The starting design was a nanobody that sat against a largely loop-built site on a DUF4185 domain-containing protein from Bacteroidota.

Target: MATNERGDAREIVFGGKVTTGNGDWTSIPTAAIRANGTDYVHYFNMRNWTGWITNYSGLYKSTDNGMTWAKCESVSFSSYSNFGQVGYFKKDGYVYMIGTETGRDSSAKLARFLESEMENQGNYEYWEGTTGKWVKGNENLATVIINDKVGELSFIYNEKHKKWIIAYFNSDRYNITMRTAEDITGPWSEPYELASGRDYPQLYGSFFHPLSIKGDNLYFTMSMWMPYNAFLMKVQLADMGSF

Starting nanobody: QVQLVESGGGLVQAGDSLRLSCAASGRTKGSNEMGWFRQALGKEREFVAVIVLSVGITYYTDSVKGRFTISRDNAKNTVYLQMNSLKPEDTAVYYCARSRPYKLFGWYNENAYAYWGQGTQVTVSS

A model of the two together, with the target as the first chain:
């Protein structure tokens, strides 16, 4: 299971649950964020690992700093949603959400919402690039912002260089791919290889550390199946060519 | 649904070479790895080698490193295991395996694989 779970959090939320099917109705976290005083975890619910069948994506929330978690019933994404797997970043009172279908094969699309609207899915706004507008309440109008195979992802805004930076796993290149953009809506840069699976066997996840928001360095965690460790990585922005 | 068919097993002498083939058919979403496992009589099945189909990156268990080479022909949907300098302890049933969608387990773990071939016997006499 990809998820050698972040077992404590997932077990607490789903403790004692009886499931059916090949995936045992396991919830796989994709992103976390604190908004409007509440902690949230976005996840997808697995039905069948062999066929890659998911049930839905949703949110868990905690109002006691992660001591207890409850399902947020007001937010649900279908099994084929473009936001079955996401990253979050807060800026200027908004939560920005970049999403893909579950898995690693789809391109990325973009949404945002005010922090106070985290649990009000009907007020989520989706970026429609053909009109250049944010469209409320209809994720089907979201257009592609990154045309690639985008897996597990994380993004930030670097305040010193005034650029959005995304990192994601790309299965075709077997790497952590980085891209940058002046505006979150794009255009996003050509892909840059942030870390290679040749150098880091069995890598699968990369998440930016908040220290990446300022200064000339990117800090990110990287998870590998062998030796079952997460590593804190540092890369200088000047070493990535034109920045 | 994926089917895997191994071939190339047999009886050889210590020091000989043998090449196993695994032909894959059918579609899988998100499955980007194929590998070989082996099971000696009375032992648990163990990881031998894996190849990442998109980029050709390979990994081997320590006991075969330098002697075995996994390769692929994506046009034929086939992976190969070239086994050189064979030893009696390489005697086993060799199984081809194809990963689950989106690699959710480490490659050495049988649970990383959704599809398995029937196995082919390799016997190395001293």

Residues are numbered sequentially along each chain, not by an antibody scheme. The binder's CDR2, with N32 from CDR1, lay along the target's S171–Y174 and G197–P201 stretches. CDR3 reached from the target's W49, T50 and W52, past its G103–D105 loop, to Q202 and M226. All complexes here were modeled, so structures and outcomes alike are predictions, not measurements.

Once the swap K103V was in CDR3, predicted affinity was higher, and this variant became the baseline. The lysine had hydrogen-bonded to the target's Y174 and L203 backbone. Valine only grazed the target's R104 and Q202, while the binder's F105 gained a backbone hydrogen bond to Q202. Perhaps the lysine's bonds had not repaid the cost of desolvating a charge near that arginine.

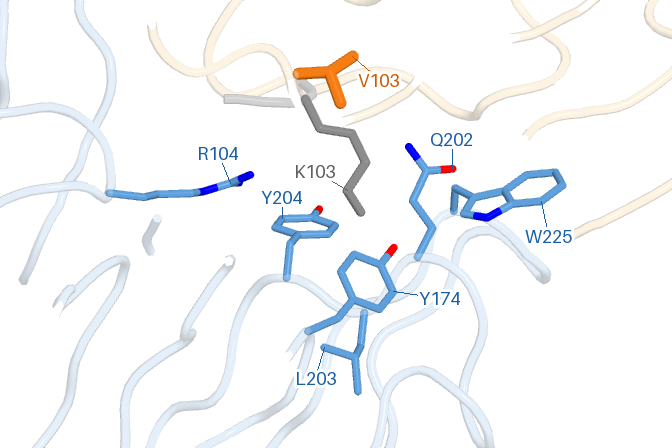
K103V, with the old side chain gray, the new one orange, and target residues including R104, Y174 and Q202 blue. The close-ups each come from a single predicted structure, whose polar contacts are dashed; a bond that most other predictions lack is treated as absent in the text.

With F105R introduced, the computed verdict was little change, and the baseline stood. Arginine lay against the target's W225, to which the binder's Y108 now hydrogen-bonded. But the backbone bonds from binder positions 105 and 107 to the target's Q202 disappeared, as did the contact between binder L104 and target W49. Gains and losses apparently cancelled.

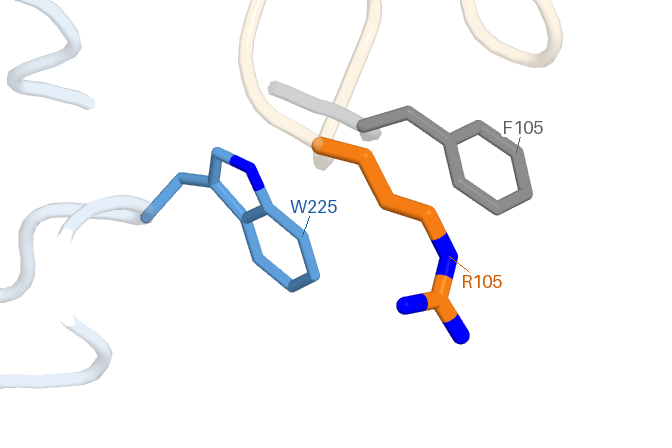
F105R beside the target's W225.

All told, the P101D+G106W variant was predicted to bind more weakly and was dropped. Aspartate kept the proline's contact with the target's W52 but lost T50. Tryptophan settled against the target's W225, which glycine had only brushed, and the binder's F105 reached target Y204. However, both backbone bonds to the target's Q202 went, as did binder L104's contact with W49, suggesting that one or both swaps had displaced CDR3.

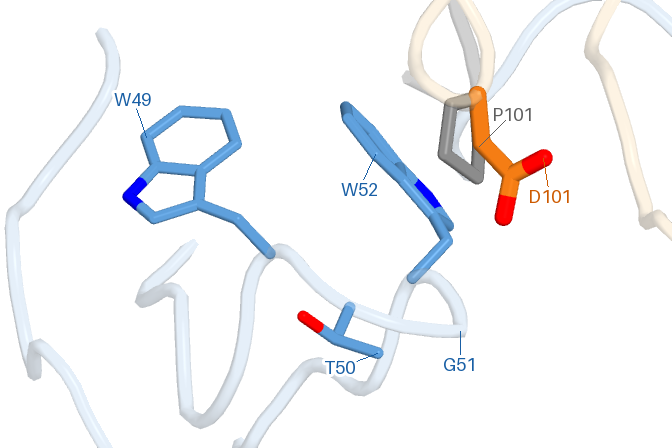
P101D with the target's W49, T50 and W52.

Once G30L+Y108K+Y115K was in place, modeled affinity was far lower, and the baseline stayed. In CDR1, leucine skimmed the target's D105 just as glycine had. In CDR3, K108 rested on the target's M226, whereas the tyrosine had grazed W225. K115 found no steady partner, and the target's T50 lost its contacts with binder positions 115 and 101. The added positive charge or the loosening around T50 could have been responsible.

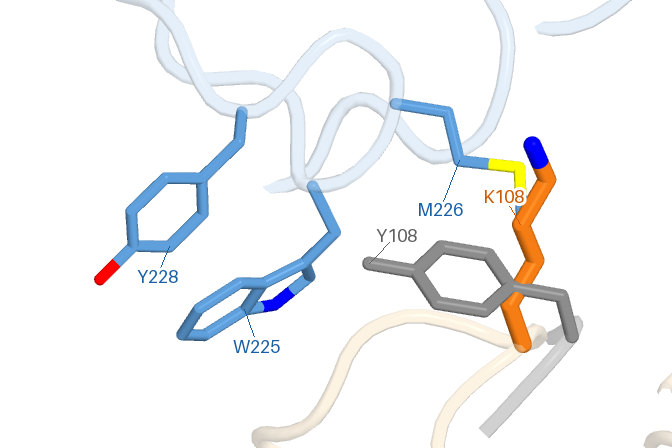
Y108K near the target's W225, M226 and Y228.

With Y102F+L104M+G106R, the prediction was an improvement, and all three were carried forward. Phenylalanine kept the tyrosine's place against the target's W52 and G103–D105, giving up the hydrogen bond to D105. Where leucine had met the target's W49, methionine also reached I28, F44 and W225, as suits a flexible, nonpolar chain among aromatic rings. R106 lay along the target's W225 and hydrogen-bonded to its backbone. The binder's Y59 and R100 also gained contacts with target M226 and W49, respectively. Broader packing plausibly helped, though no swap was isolated.

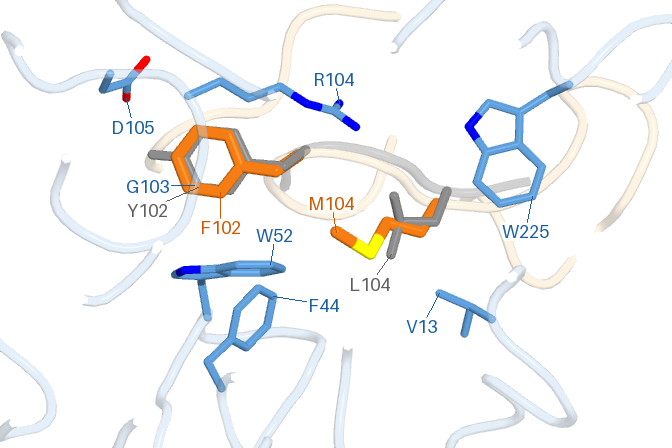
L104M and Y102F among the target's F44, W52, G103–D105 and W225.

Overall, the P101Q+F105I+Y108L variant was expected to bind about as well as the baseline, which was retained. Glutamine held the target's W52 but not T50, isoleucine preserved the backbone bond to Q202, and leucine took over the contact with M226. The binder also lost M104's reach to I28, R106's bond to W225 and Y115's contact with T50, so those interactions seemed dispensable here.

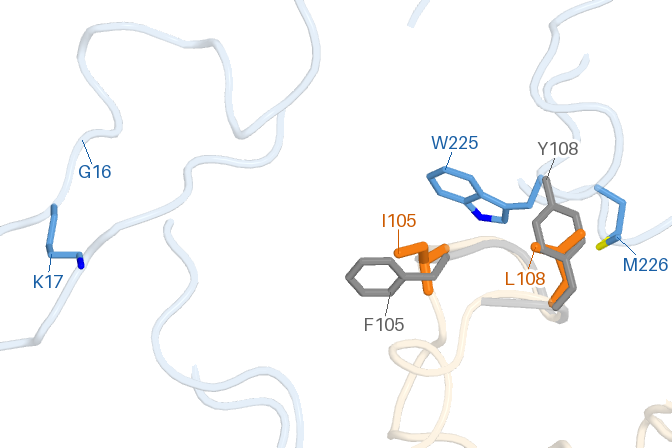
F105I and Y108L with the target's G16, K17, W225 and M226.

Once V55L+R100H was in the sequence, predicted affinity fell sharply, and the pair was discarded. In CDR2, valine had nestled against the target's R173 and Y174, its backbone bonded to R198. In CDR3, arginine had lain on the target's W49 and bonded to T50. The variant could not be placed reliably on the target, leaving no new contacts to explain the loss.

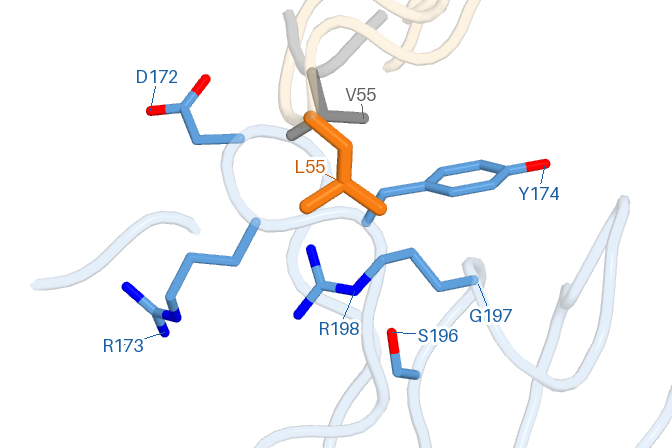
V55L by the target's R173, Y174 and R198.

For M104P+R106G+W107F, the computed verdict was severe impairment, so the baseline held. Proline kept only the target's W49 from methionine's cluster, and glycine surrendered arginine's hold on W225. Phenylalanine still touched the target's Q202 but lost tryptophan's backbone bond to it and its contacts with Y174 and M226. Smaller side chains had probably hollowed out the interface, beyond what new contacts from the binder's K29 and Y59 could repair.

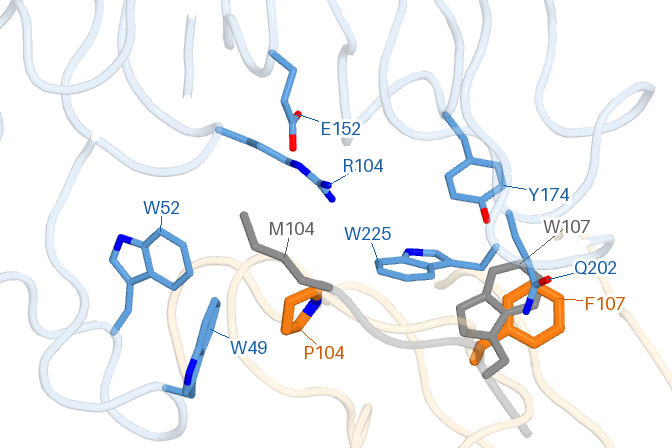
M104P and W107F with the target's W49, Y174, Q202 and W225.

All told, the Y108D+N109S variant was predicted to bind more strongly and became the baseline. Aspartate touched the target's M226 as tyrosine had, and neither asparagine nor serine at binder position 109 had a steady partner. The binder's R106 lost its bond to the target's W225, and its Y115 left T50. The contacts did not explain the gain, though an acid might have balanced CDR3's positive charge.

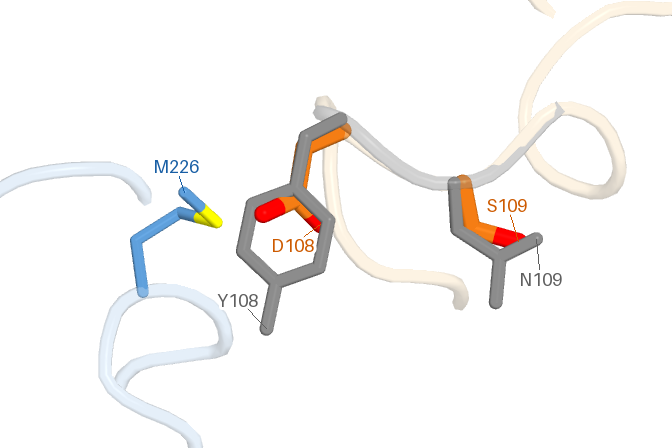
Y108D and N109S near the target's M226.

Once Y59G was in CDR2, expected affinity was lower, and the tyrosine was kept. Its ring had rested against the target's P201 and M226, both good partners for an aromatic face. Glycine made no lasting contact, and the binder's V55 touching target Y174 evidently did not compensate.

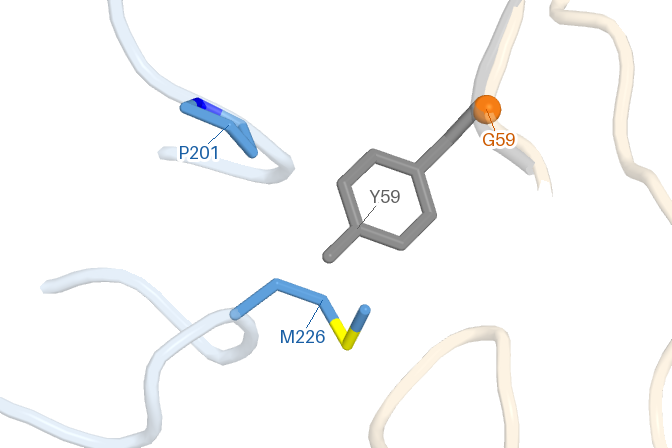
Y59G opposite the target's P201 and M226.

With R100L+V103L+F105R, modeled binding improved, giving a new baseline. L100 traded arginine's hydrogen bond to the target's T50 for nonpolar contact and stayed against W49. L103 kept valine's backbone bond to the target's R104. R105 kept the backbone bond to Q202 but lost phenylalanine's contact with W49. Since F105R alone had been roughly neutral, the leucines may have mattered more, although the surrounding loop had changed since then.

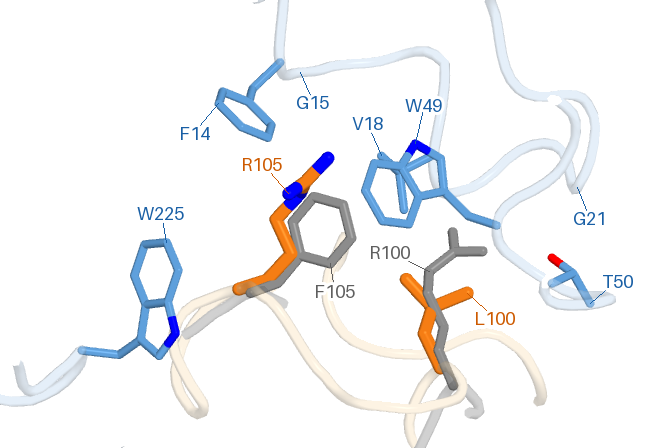
F105R and R100L with the target's W49, T50 and W225.

Taken together, N32T+Y59L+D108Y was predicted to bind far more weakly and was set aside. Threonine lost asparagine's hydrogen bond to the backbone of the target's S171, and leucine held M226 but not P201. The restored tyrosine touched the target's M226 as aspartate had, and the binder's Y115 regained T50. Weakened CDR1 and CDR2 anchors, removal of the acid, or both could account for the drop.

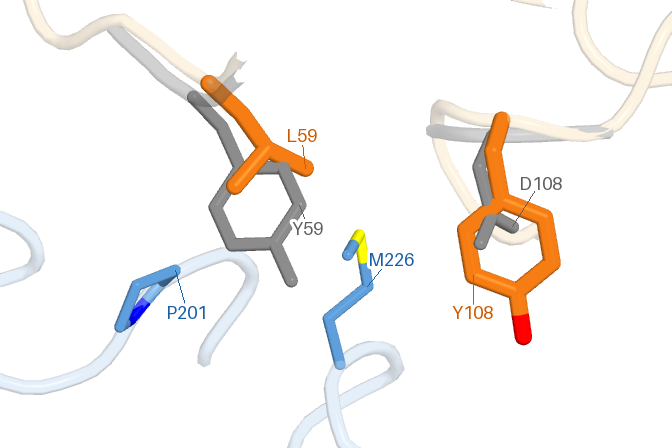
Y59L and D108Y by the target's P201 and M226.

Once N32L+R106L was in, computed affinity was lower, and the baseline remained. L106 covered the target's W225 and M226 much as arginine had. L32 leaned on the target's S171 and Y174, but its side chain could not hydrogen-bond, and the binder's S54 lost its bond to S171 and its packing against D172. That disturbed polar network seemed the likelier cause.

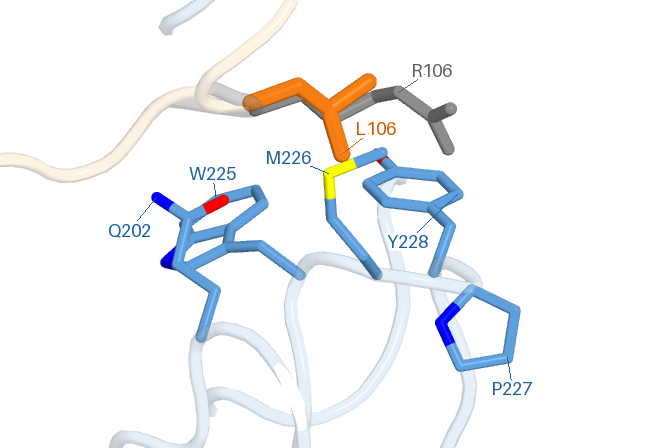
R106L beside the target's W225 and M226.

With L100I+D108R+Y115R, the predicted verdict was a large impairment, and the swaps were rejected. Isoleucine kept the target's W49 but lost T50, which the binder's A114 picked up. Neither arginine found a steady partner, whereas aspartate had touched the target's M226 and tyrosine had grazed T50. This echoed the earlier lysines at 108 and 115, suggesting that positive charge was unwelcome at one or both.

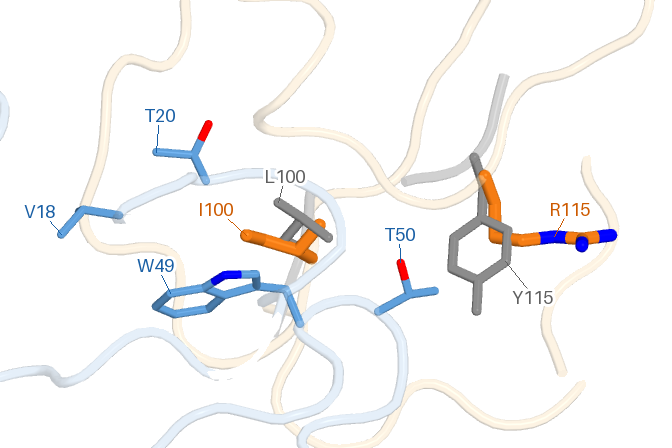
L100I and Y115R near the target's W49 and T50.

The best design overall was therefore the baseline reached with R100L+V103L+F105R. Relative to the start it carried R100L+Y102F+K103L+L104M+F105R+G106R+Y108D+N109S, all in CDR3, and was predicted to bind far better, with a confidently modeled interface.

Final nanobody: QVQLVESGGGLVQAGDSLRLSCAASGRTKGSNEMGWFRQALGKEREFVAVIVLSVGITYYTDSVKGRFTISRDNAKNTVYLQMNSLKPEDTAVYYCARSLPFLMRRWDSENAYAYWGQGTQVTVSS

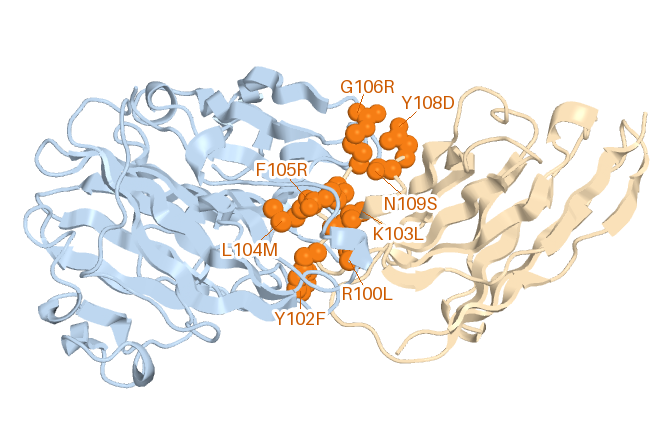
The whole final complex, with the target pale blue, the binder pale orange and side chains that differ from the start as orange spheres.

For this target, the predictions favored nonpolar CDR3 side chains against the patch formed by its W49, T50 and W52, supplied by the binder's L100, P101, F102 and M104. Binder position 103 did better with an aliphatic residue than with lysine, while 105 tolerated varied side chains, its usual contact being a backbone bond to the target's Q202. The favored design also had a long side chain at binder 106 over the target's W225 and M226, tryptophan at 107 against Y174, P201 and Q202, and a small acid at 108.

Outside CDR3, the predictions favored keeping the binder's N32 and S54 as hydrogen-bond partners for the target's backbone around S171, its V55 against R173, and its aromatic Y59 over P201 and M226. They argued against stripping that ring and, less certainly because the swaps came in groups, against replacing the binder's N32, shrinking its 104, 106 and 107 together, combining V55L with R100H, or placing positive charges at 108 and 115.